# An antibody Fv against a PC4-like domain, edit by edit

The surface this Fv covers has three parts: a hairpin rich in arginine and lysine, a pair of phenylalanines near a strand with accessible backbone, and a neighboring, largely polar loop. It belongs to a transcriptional coactivator p15 (PC4) C-terminal domain-containing protein from Sphingomonadales.

Target: MSGLPGFTDAPVWELARFDGRLIAGEREFRGKRFFELRLWAGEHGDKPTQKGVTLPTEQVRALADALQSYADRRDAIAPNVPA

Starting Fv: VH: EVQLVESGGGLVQPGGSLRLSCAASGFTLSDYDMNWVRQAPGKGLEWVGEIRVTTDSDTTHYAESVKGRFTISRDDSKNSLYLQMNSLKTEDTAVYYCARLIIRLTLSRLVLHGMDPWGQGTTVTVSS VL: DIVMTQTPLSLSVTPGQPASISCKSSQSLNQNLAFIPLNWVLQKPGQSPQRLIYEASKRASGVPDRFSGSGSGTDFTLKISRVEAEDVGVYYCMQFLELITFGQGTKLEIK

Computed backbone of the complex, before any changes:
Amino acid sequence: MSGLPGFTDAPVWELARFDGRLIAGEREFRGKRFFELRLWAGEHGDKPTQKGVTLPTEQVRALADALQSYADRRDAIAPNVPA
Amino acid sequence: EVQLVESGGGLVQPGGSLRLSCAASGFTLSDYDMNWVRQAPGKGLEWVGEIRVTTDSDTTHYAESVKGRFTISRDDSKNSLYLQMNSLKTEDTAVYYCARLIIRLTLSRLVLHGMDPWGQGTTVTVSS
Amino acid sequence: DIVMTQTPLSLSVTPGQPASISCKSSQSLNQNLAFIPLNWVLQKPGQSPQRLIYEASKRASGVPDRFSGSGSGTDFTLKISRVEAEDVGVYYCMQFLELITFGQGTKLEIK
């Protein structure tokens, strides 16, 4: 992943899709760092598409906590555990 | 309303110095990359330099034609941008504009990447 | 530096007729970004420059829909479907991928 444009470090997460690679990680443009979840495509999977969202890096912790809380709630009500 | 107003232009002899000011209203100047752009009489737009807002520390960059002679600075308490011009040459004669570069890499309702607004300009004439 | 080359440098157009302005960059402008760091800027006679098109193809607020931008990579085009008298002025393309550079400008006049 070190060959992808603008990433400040290796991406933290990736999901293969039929239309490309959905990649999460920190990127930089003109000295400005941001966290991004974006679909990448092209012949070599190295072209960012317009399908994506960004957030300030200082908001990543808040999102991570919210996602963790959501996942914990889903786990708590999902599988039926025999007594 | 967002607005930029330049001042400080005038007539100066070659080798002289001049400081231009750019007052911003309607937005916080330190949130954006700010630029100086000049236009010599009858000529096109020429980028002069920038003060760039970065995550680590702000940086300045200049066109080769002015590097070492011009310095860009910002006073956040006055919401103002400055261009210090030293060792002025006749080819520095121009209308000088300040302009905001909008780069919003994080979520916003509407993101209009580019240079907006521009000031009204202030005229610098360097002649003997 | 990224060089921006505009053609033509001057255009004389009969009102109601279309106009087209080309801008070529010495390097691709959209290799690293999900948006294109290219503006078209209009300077009307006696006025300050103003943003006309952003991200190569998107009209700034208040810009009539007879203006359209297109292109990617190194080749960009500004079109006016029907030129009006108020469209006179000098049109510049501008890139901000690295530093900032402008094209030479295209002067639009009414014939």
């Amino acid at each position: 992943m070190s060959g992808l444009p603008g990433f400040t470090d290796a991406p933290v997460w990736e999901l293969a899709r039929f239309d490309g690679r959905l990649i999460a990680g920190e990127r930089e443009f003109r000295g400005k760092r941001f966290f991004e979840l974006r679909l990448w495509a092209g012949e070599h999977g190295d072209k960012p598409t317009q399908k994506g969202v960004t957030l300030p890096t200082e908001q990543v912790r808040a999102l991570a906590d919210a996602l963790q809380s959501y996942a914990d709630r889903r786990d708590a009500i999902a599988p039926n555990v025999p007594a | 309303e967002v607005q930029l107003v330049e001042s400080g232009g005038g007539l100066v002899q070659p080798g002289g110095s001049l400081r231009l000011s750019c007052a911003a209203s309607g937005f916080t100047l330190s949130d954006y990359d700010m630029n100086w752009v000049r236009q010599a009489p009858g000529k096109g737009l020429e980028w002069v330099g920038e003060i760039r807002v970065t995550t680590d520390s702000d940086t300045t960059h200049y066109a080769e034609s002015v590097k070492g002679r011009f310095t860009i600075s910002r006073d956040d308490s006055k919401n103002s941008l400055y261009l210090q011009m030293n060792s002025l040459k006749t080819e520095d004669t121009a209308v000088y504009y300040c302009a905001r570069l909008i780069i919003r890499l994080t979520l916003s309702r509407l993101v209009l990447h580019g240079m907006d607004p521009w000031g009204q300009g202030t005229t610098v004439t360097v002649s003997s | 530096d990224i060089v921006m080359t505009q053609t033509p440098l001057s255009l004389s157009v009969t009102p109601g007729q279309p106009a087209s302005i080309s801008c070529k960059s010495s390097q691709s402008l959209n290799q690293n970004l999900a948006f294109i760091p290219l503006n078209w800027v209009l300077q009307k006679p006696g006025q300050s420059p103003q943003r006309l098109i952003y991200e190569a193809s998107k009209r700034a607020s208040g810009v009539p829909d007879r203006f359209s931008g297109s292109g990617s990579g190194t080749d960009f085009t500004l079109k006016i479907s029907r030129v009006e008298a108020e469209d006179v002025g000098v049109y510049y393309c501008m890139q901000f991928l690295e530093l900032i550079t402008f094209g030479q400008g295209t002067k639009l006049e009414i014939k």

Nothing here is measured; every structure and outcome is a prediction. Numbering is sequential along each chain rather than by an antibody scheme. Binder residues are marked VH or VL, and unmarked residues belong to the target.

## The basic hairpin

The first design changes VH aspartate 33 to arginine and VH aspartate 56 to tyrosine. VH Asp33 forms salt bridges with Arg30 and Lys32, and VH Asp56 with Arg33. Our model estimates that the edits greatly diminish binding. No reliable pose emerges, plausibly because two acids vanish and a positive charge now faces a basic patch.

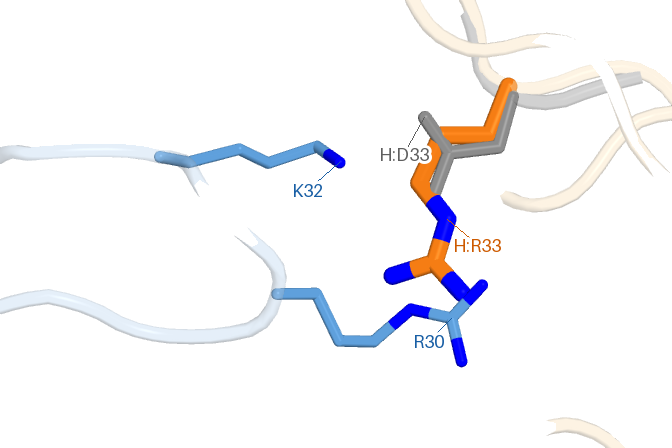
VH aspartate 33 (gray) to arginine (orange), overlaid on the earlier pose, with target Arg30 and Lys32 in blue. Throughout, dashed lines are the polar contacts of just the one model drawn; the description keeps to bonds found in a majority of the models.

Again from the start, VH aspartate 33 goes to asparagine and VH valine 53, whose backbone hydrogen-bonds to Lys32, to leucine. In complex with the target, this variant is predicted to be strongly affinity-reducing. It cannot be placed confidently either. Asparagine keeps aspartate's shape, so the missing charge is a suspect, though the leucine may contribute.

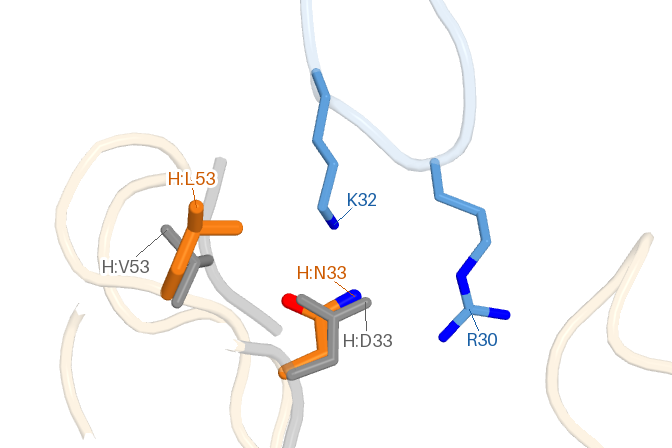
VH valine 53 to leucine and aspartate 33 to asparagine, overlaid on the earlier pose beside Arg30 and Lys32.

Next come VH threonine 55 to asparagine and VH isoleucine 103 to phenylalanine. The threonine hydrogen-bonds to the Gly31 and Arg33 backbone, and the isoleucine lies against Phe29, Arg30 and Lys32. The predicted interaction benefits, making this the current lead. Both new residues keep those partners, and VH Leu101 now reaches Arg30, although VH Asp33 lets go of Lys32. The larger ring may fill the space better, but neither edit is tested alone.

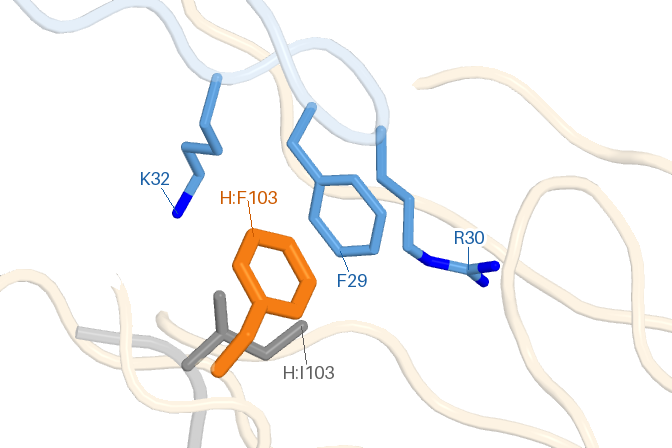
VH isoleucine 103 to phenylalanine, with Phe29, Arg30 and Lys32.

## The loop around Gln50

This design changes VH asparagine 55 to aspartate at the hairpin, VL alanine 34 to proline against Pro48, Thr49 and Gln50, and VL leucine 97, which grazes Phe29, to serine. Modeling suggests the binder roughly retains its affinity, and the lead stands. The proline adds Arg38, the aspartate keeps the backbone bonds and meets Lys32, and the serine stays peripheral. Hydrogen bonds gained and lost in CDR-H3 may cancel out.

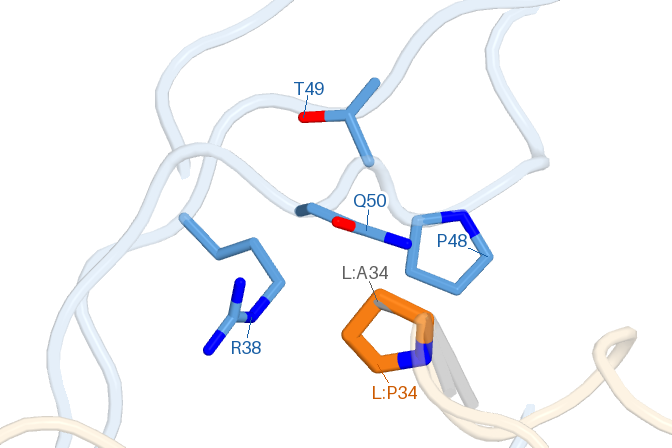
VL alanine 34 to proline, with Arg38, Pro48, Thr49 and Gln50.

VL alanine 34 to proline returns, now with VL phenylalanine 35 to asparagine and VH arginine 109 to glycine. The phenylalanine rests on Gln50, while the arginine only brushes Arg38 and Thr54. The combination appears beneficial to predicted binding and becomes the current lead. Gln50 now hydrogen-bonds to VL Asn35 and the VL Pro34 backbone, and VL Asn32 gains a bond to Arg27. Polar partners seem to suit this patch, and dropping an arginine near Arg38 may also help.

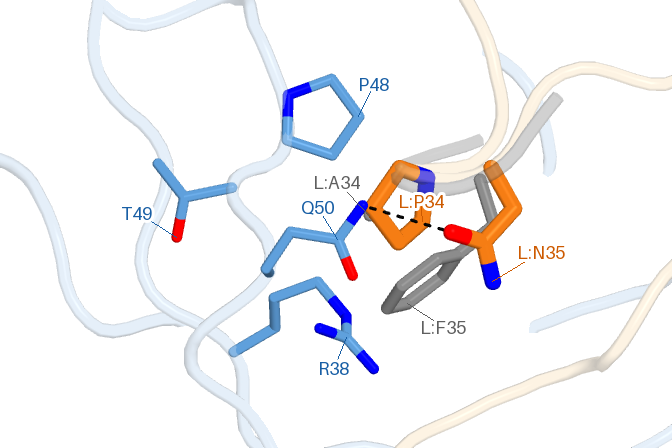
VL alanine 34 to proline and phenylalanine 35 to asparagine, with Arg38, Pro48 and Gln50.

Three reversions follow: VH asparagine 55 to threonine at the hairpin, and VL proline 34 to alanine and VL asparagine 35 to phenylalanine at Gln50. Our model estimates that they diminish binding. Gln50 keeps its packing but loses both hydrogen bonds, the likeliest cause. Since VH Gly109 remains, the glycine alone does not account for the lead's standing.

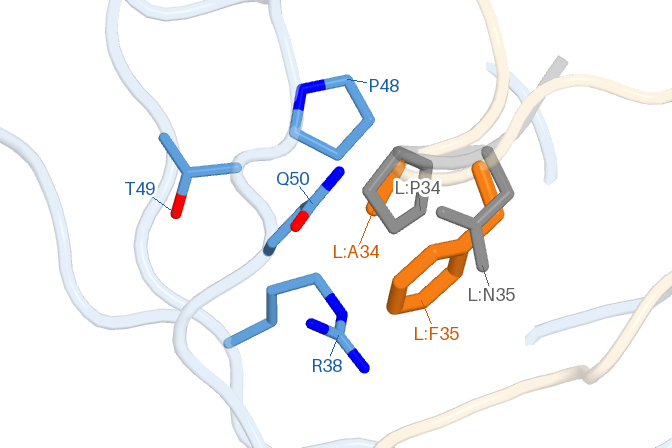
VL proline 34 to alanine and asparagine 35 to phenylalanine, with Arg38, Pro48 and Gln50.

## The Thr54 strand and its surroundings

Here VH arginine 52, lying against Arg30, goes to histidine, VH leucine 105 to lysine and VH leucine 107 to asparagine. VH Leu105 touches Phe34, Thr54 and Pro56, and the VH Leu107 backbone bonds to Thr54. The variant is computed to be sharply affinity-reducing. The lysine leaves that patch for the Arg33 backbone, the histidine makes little contact, and CDR-H2 loses its hydrogen bonds to the hairpin backbone. A charge in a hydrophobic seat is one plausible cause.

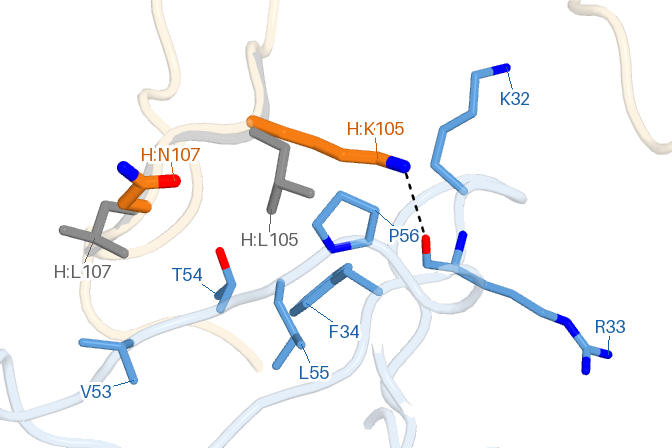
VH leucine 105 to lysine and leucine 107 to asparagine, with Arg33, Phe34, Thr54 and Pro56.

The next design changes VH aspartate 33, paired with Arg30, to serine, and VL proline 34, against Arg38, Pro48 and Gln50, to serine. The modeled interaction suffers. Both serines hardly reach the target, so the cost probably reflects the lost salt bridge, the lost packing, or both.

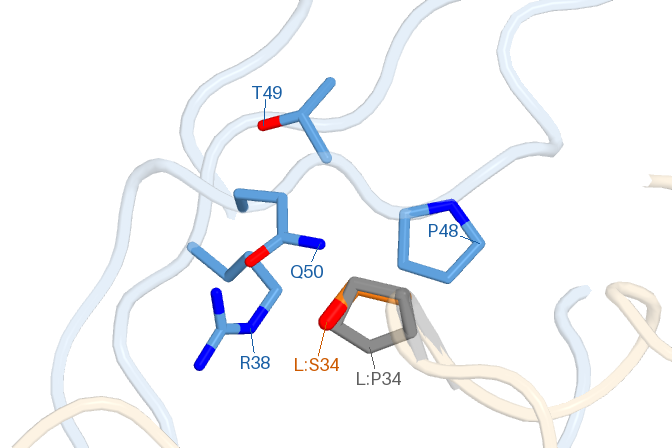
VL proline 34 to serine, with Arg38, Pro48, Thr49 and Gln50.

Aromatics come next: VH leucine 110 to tyrosine, VL asparagine 32 to tyrosine and VL leucine 33 to phenylalanine. Both leucines touch Phe29, VH Leu110 also Phe34, and the asparagine bonds to Arg27. Modeling suggests the binder loses affinity. VH Tyr110 hydrogen-bonds to Arg27, Glu36 and Arg38, and both VL rings find packing, but CDR-H3 gives up backbone bonds to Thr54 and Arg38. The added bulk may push that loop out of position.

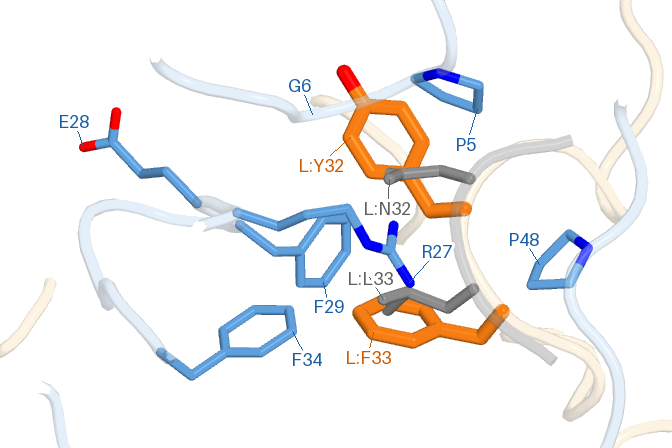
VL asparagine 32 to tyrosine and leucine 33 to phenylalanine, with Pro5, Arg27, Phe29 and Phe34.

VH asparagine 55 to serine and VH leucine 107 to isoleucine alter residues bonded to the hairpin backbone and Thr54, respectively. The pair appears largely inconsequential for predicted binding, and the lead is kept. Serine preserves the bonds to Gly31 and Arg33, and isoleucine keeps the backbone pairing with Thr54, which probably explains the tolerance.

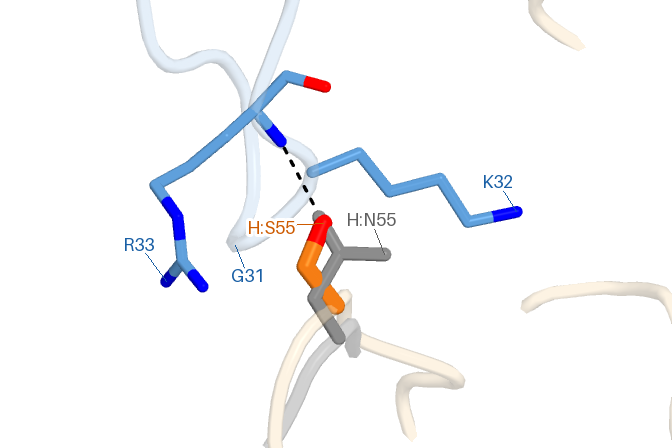
VH asparagine 55 to serine, with Gly31, Lys32 and Arg33.

Another design takes VH aspartate 31 to glutamate, VH threonine 106 to lysine and VH glycine 109 to alanine. The threonine's backbone bonds to Thr54, while the aspartate merely skims Lys32, and the glycine Arg38 and Thr54. Our model estimates weaker binding. The lysine lies on Pro56, the other two make no stable contact, and VH Leu107 loses its backbone pairing with Thr54, suggesting a shifted CDR-H3.

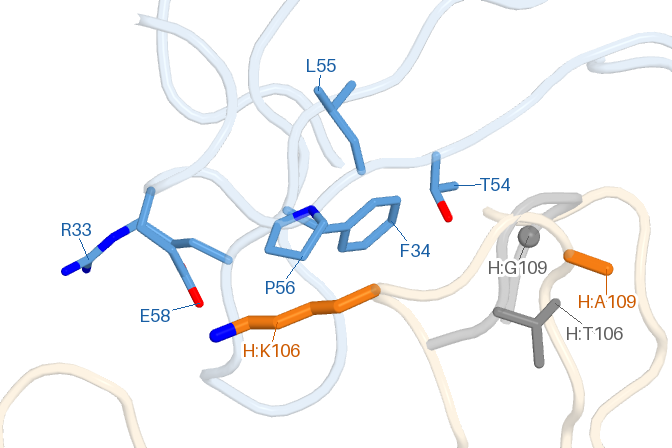
VH threonine 106 to lysine and glycine 109 to alanine near Thr54 and Pro56, with the old binder overlaid on the new pose.

## Arg30 and the Arg27 flank

Now VH aspartate 33 goes to glutamate and VH arginine 52 to threonine, both at Arg30, with VL proline 34 to valine at the Gln50 loop. This variant is predicted to be affinity-reducing. Glutamate keeps the salt bridge and valine the packing, though not the Gln50 bond. The threonine disengages, and CDR-H2 loses bonds to Gly31 and Arg33. VH Arg52 may therefore support its loop despite sitting near a like charge.

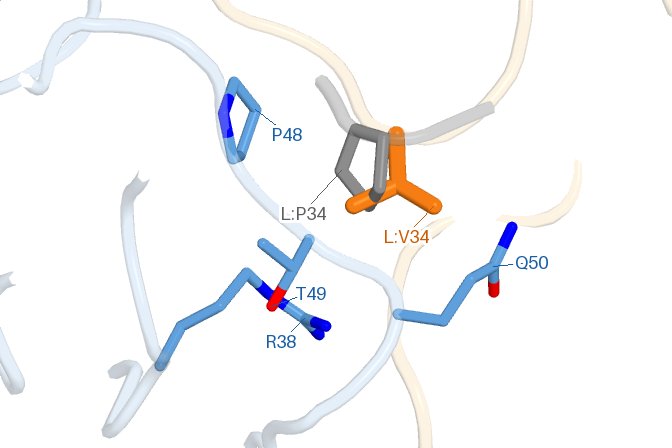
VL proline 34 to valine, with Arg38, Pro48, Thr49 and Gln50.

VH aspartate 33 to leucine edits the Arg30 partner again, alongside VL glutamine 31 to leucine on the fringe near Pro5 and Asp46. The computed interaction suffers badly. VL Leu31 stays marginal, VH Leu33 touches Arg30 without balancing its charge, and CDR-H2 slips off Gly31. The missing acid is the likelier cause.

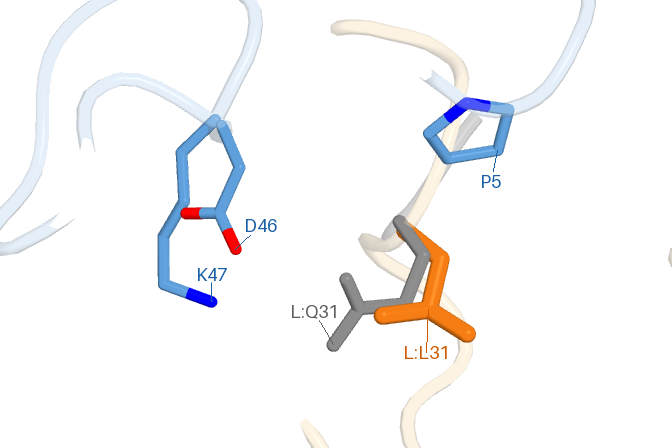
VL glutamine 31 to leucine, with Pro5, Asp46 and Lys47.

The following design changes VH phenylalanine 103 to isoleucine, VL asparagine 32 to tyrosine and VL asparagine 35 to phenylalanine. These touch the hairpin, Arg27 and Gln50, respectively. Modeling suggests a loss of affinity. The isoleucine misses Arg30, and both new rings trade side-chain hydrogen bonds for packing, the tyrosine against Pro5, Gly6 and Phe29. That packing apparently does not cover the losses.

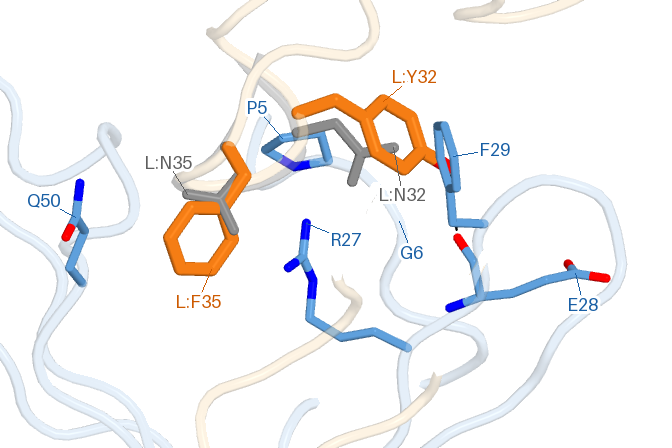
VL asparagine 32 to tyrosine and asparagine 35 to phenylalanine, with Pro5, Arg27, Phe29 and Gln50.

VH aspartate 56 to isoleucine, VL asparagine 32 to isoleucine and VL leucine 33 to glutamate replace partners of Arg33, Arg27 and Phe29, in that order. Together they appear detrimental to predicted binding. The glutamate forms a salt bridge with Arg27 but leaves Phe29 and approaches Glu36. The isoleucines forfeit the Arg33 salt bridge and the side-chain bond to Arg27, so the new ion pair likely comes at too high a price.

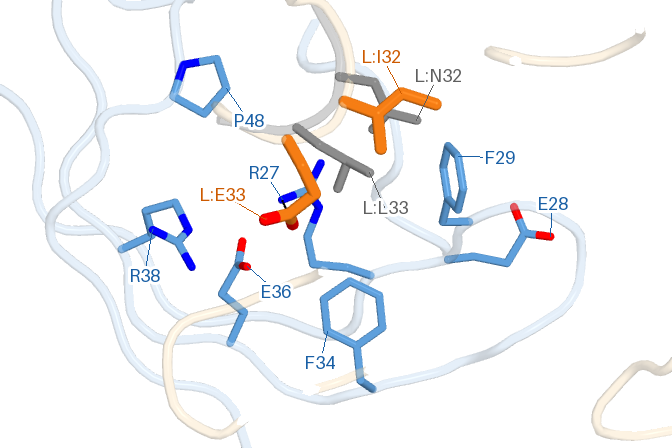
VL asparagine 32 to isoleucine and leucine 33 to glutamate, with Arg27, Phe29 and Glu36.

## The VH contacts at Arg30 and Thr54

This design changes VH aspartate 33 to tyrosine and VH phenylalanine 103 to tyrosine, both touching Arg30, plus VH threonine 106, bonded to Thr54, to asparagine. Our model estimates much weaker binding. There is no trustworthy pose to explain it, though lost charge and crowding around Arg30 are reasonable guesses.

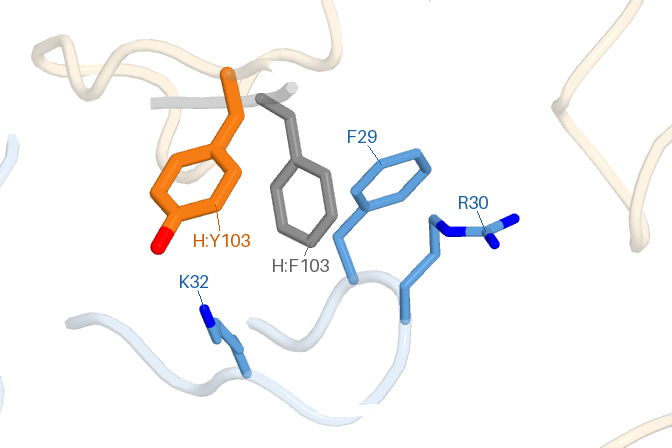
VH phenylalanine 103 to tyrosine, overlaid on the earlier pose with Phe29, Arg30 and Lys32.

Next are VH glutamate 50 to tryptophan, VH arginine 52 to glutamine and VH leucine 101 to tyrosine. The glutamate forms a salt bridge with Arg30, and the others lie against it. The variant is predicted to be severely affinity-reducing. Its placement is too uncertain to read contacts, but losing an acid and adding two large rings could spoil the Arg30 site.

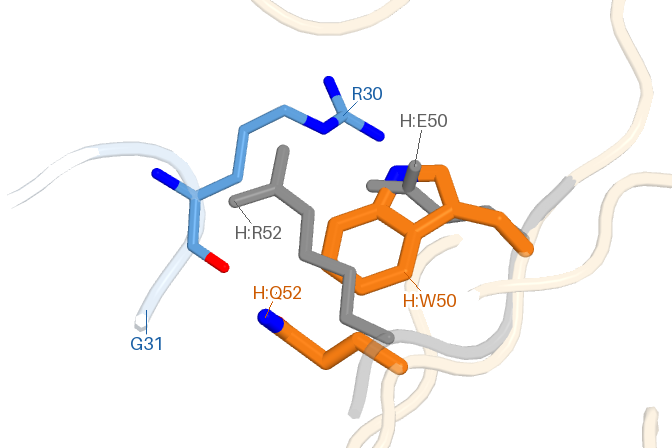
VH arginine 52 to glutamine and glutamate 50 to tryptophan, overlaid on the earlier pose with Arg30 and Gly31.

VH leucine 107 to glycine and VL asparagine 35 to tyrosine change hydrogen-bond partners of Thr54 and Gln50. The modeled interaction suffers greatly. The tyrosine only leans on Gln50, the glycine loses steady contact, and nearby CDR-H3 contacts with Arg38 and Phe34 go too. Glycine may leave the loop too flexible to hold its backbone against the strand.

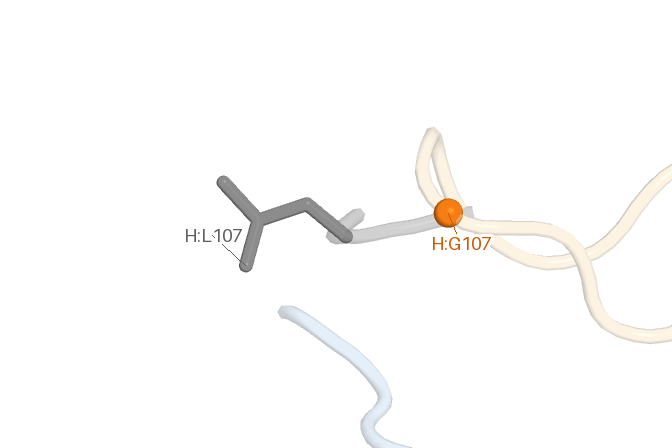
VH leucine 107 to glycine, with the old binder overlaid on the new pose.

## The whole interface

The best design overall is the fifth. It carries VH threonine 55 to asparagine, VH isoleucine 103 to phenylalanine, VH arginine 109 to glycine, VL alanine 34 to proline and VL phenylalanine 35 to asparagine. It is predicted to bind far better than the start, with moderate confidence in the modeled interface.

Final Fv: VH: EVQLVESGGGLVQPGGSLRLSCAASGFTLSDYDMNWVRQAPGKGLEWVGEIRVTNDSDTTHYAESVKGRFTISRDDSKNSLYLQMNSLKTEDTAVYYCARLIFRLTLSGLVLHGMDPWGQGTTVTVSS VL: DIVMTQTPLSLSVTPGQPASISCKSSQSLNQNLPNIPLNWVLQKPGQSPQRLIYEASKRASGVPDRFSGSGSGTDFTLKISRVEAEDVGVYYCMQFLELITFGQGTKLEIK

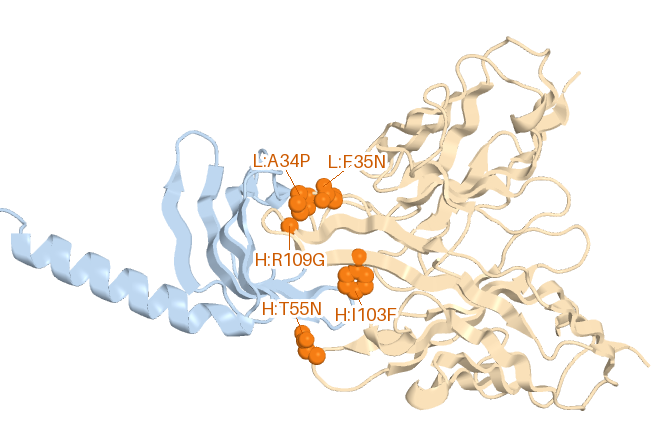
The final complex, with the target pale blue, the binder pale orange and side chains that differ from the start as orange spheres.

Because edits always come in groups, the preference at any one position is an inference. At the hairpin, the predictions favor acids: VH Asp33 and VH Glu50 for Arg30, and VH Asp56 for Arg33. They also favor keeping VH Arg52 and a small polar residue at VH 55.

Over Phe29 and Phe34, they favor hydrophobic cover from VH Phe103, VH Leu105, VH Leu110 and VL Leu33. CDR-H3 does best with its backbone paired to target Thr54 and leucine or isoleucine at VH 107. In CDR-L1, the preferred arrangement is VL Pro34 against the loop, with VL Asn32 and VL Asn35 hydrogen-bonding to Arg27 and Gln50.

The predictions disfavor replacing VH Asp33, crowding Arg30, putting charges in the hydrophobic seats, loosening VH 107 with glycine, and swapping those VL asparagines for aromatic rings.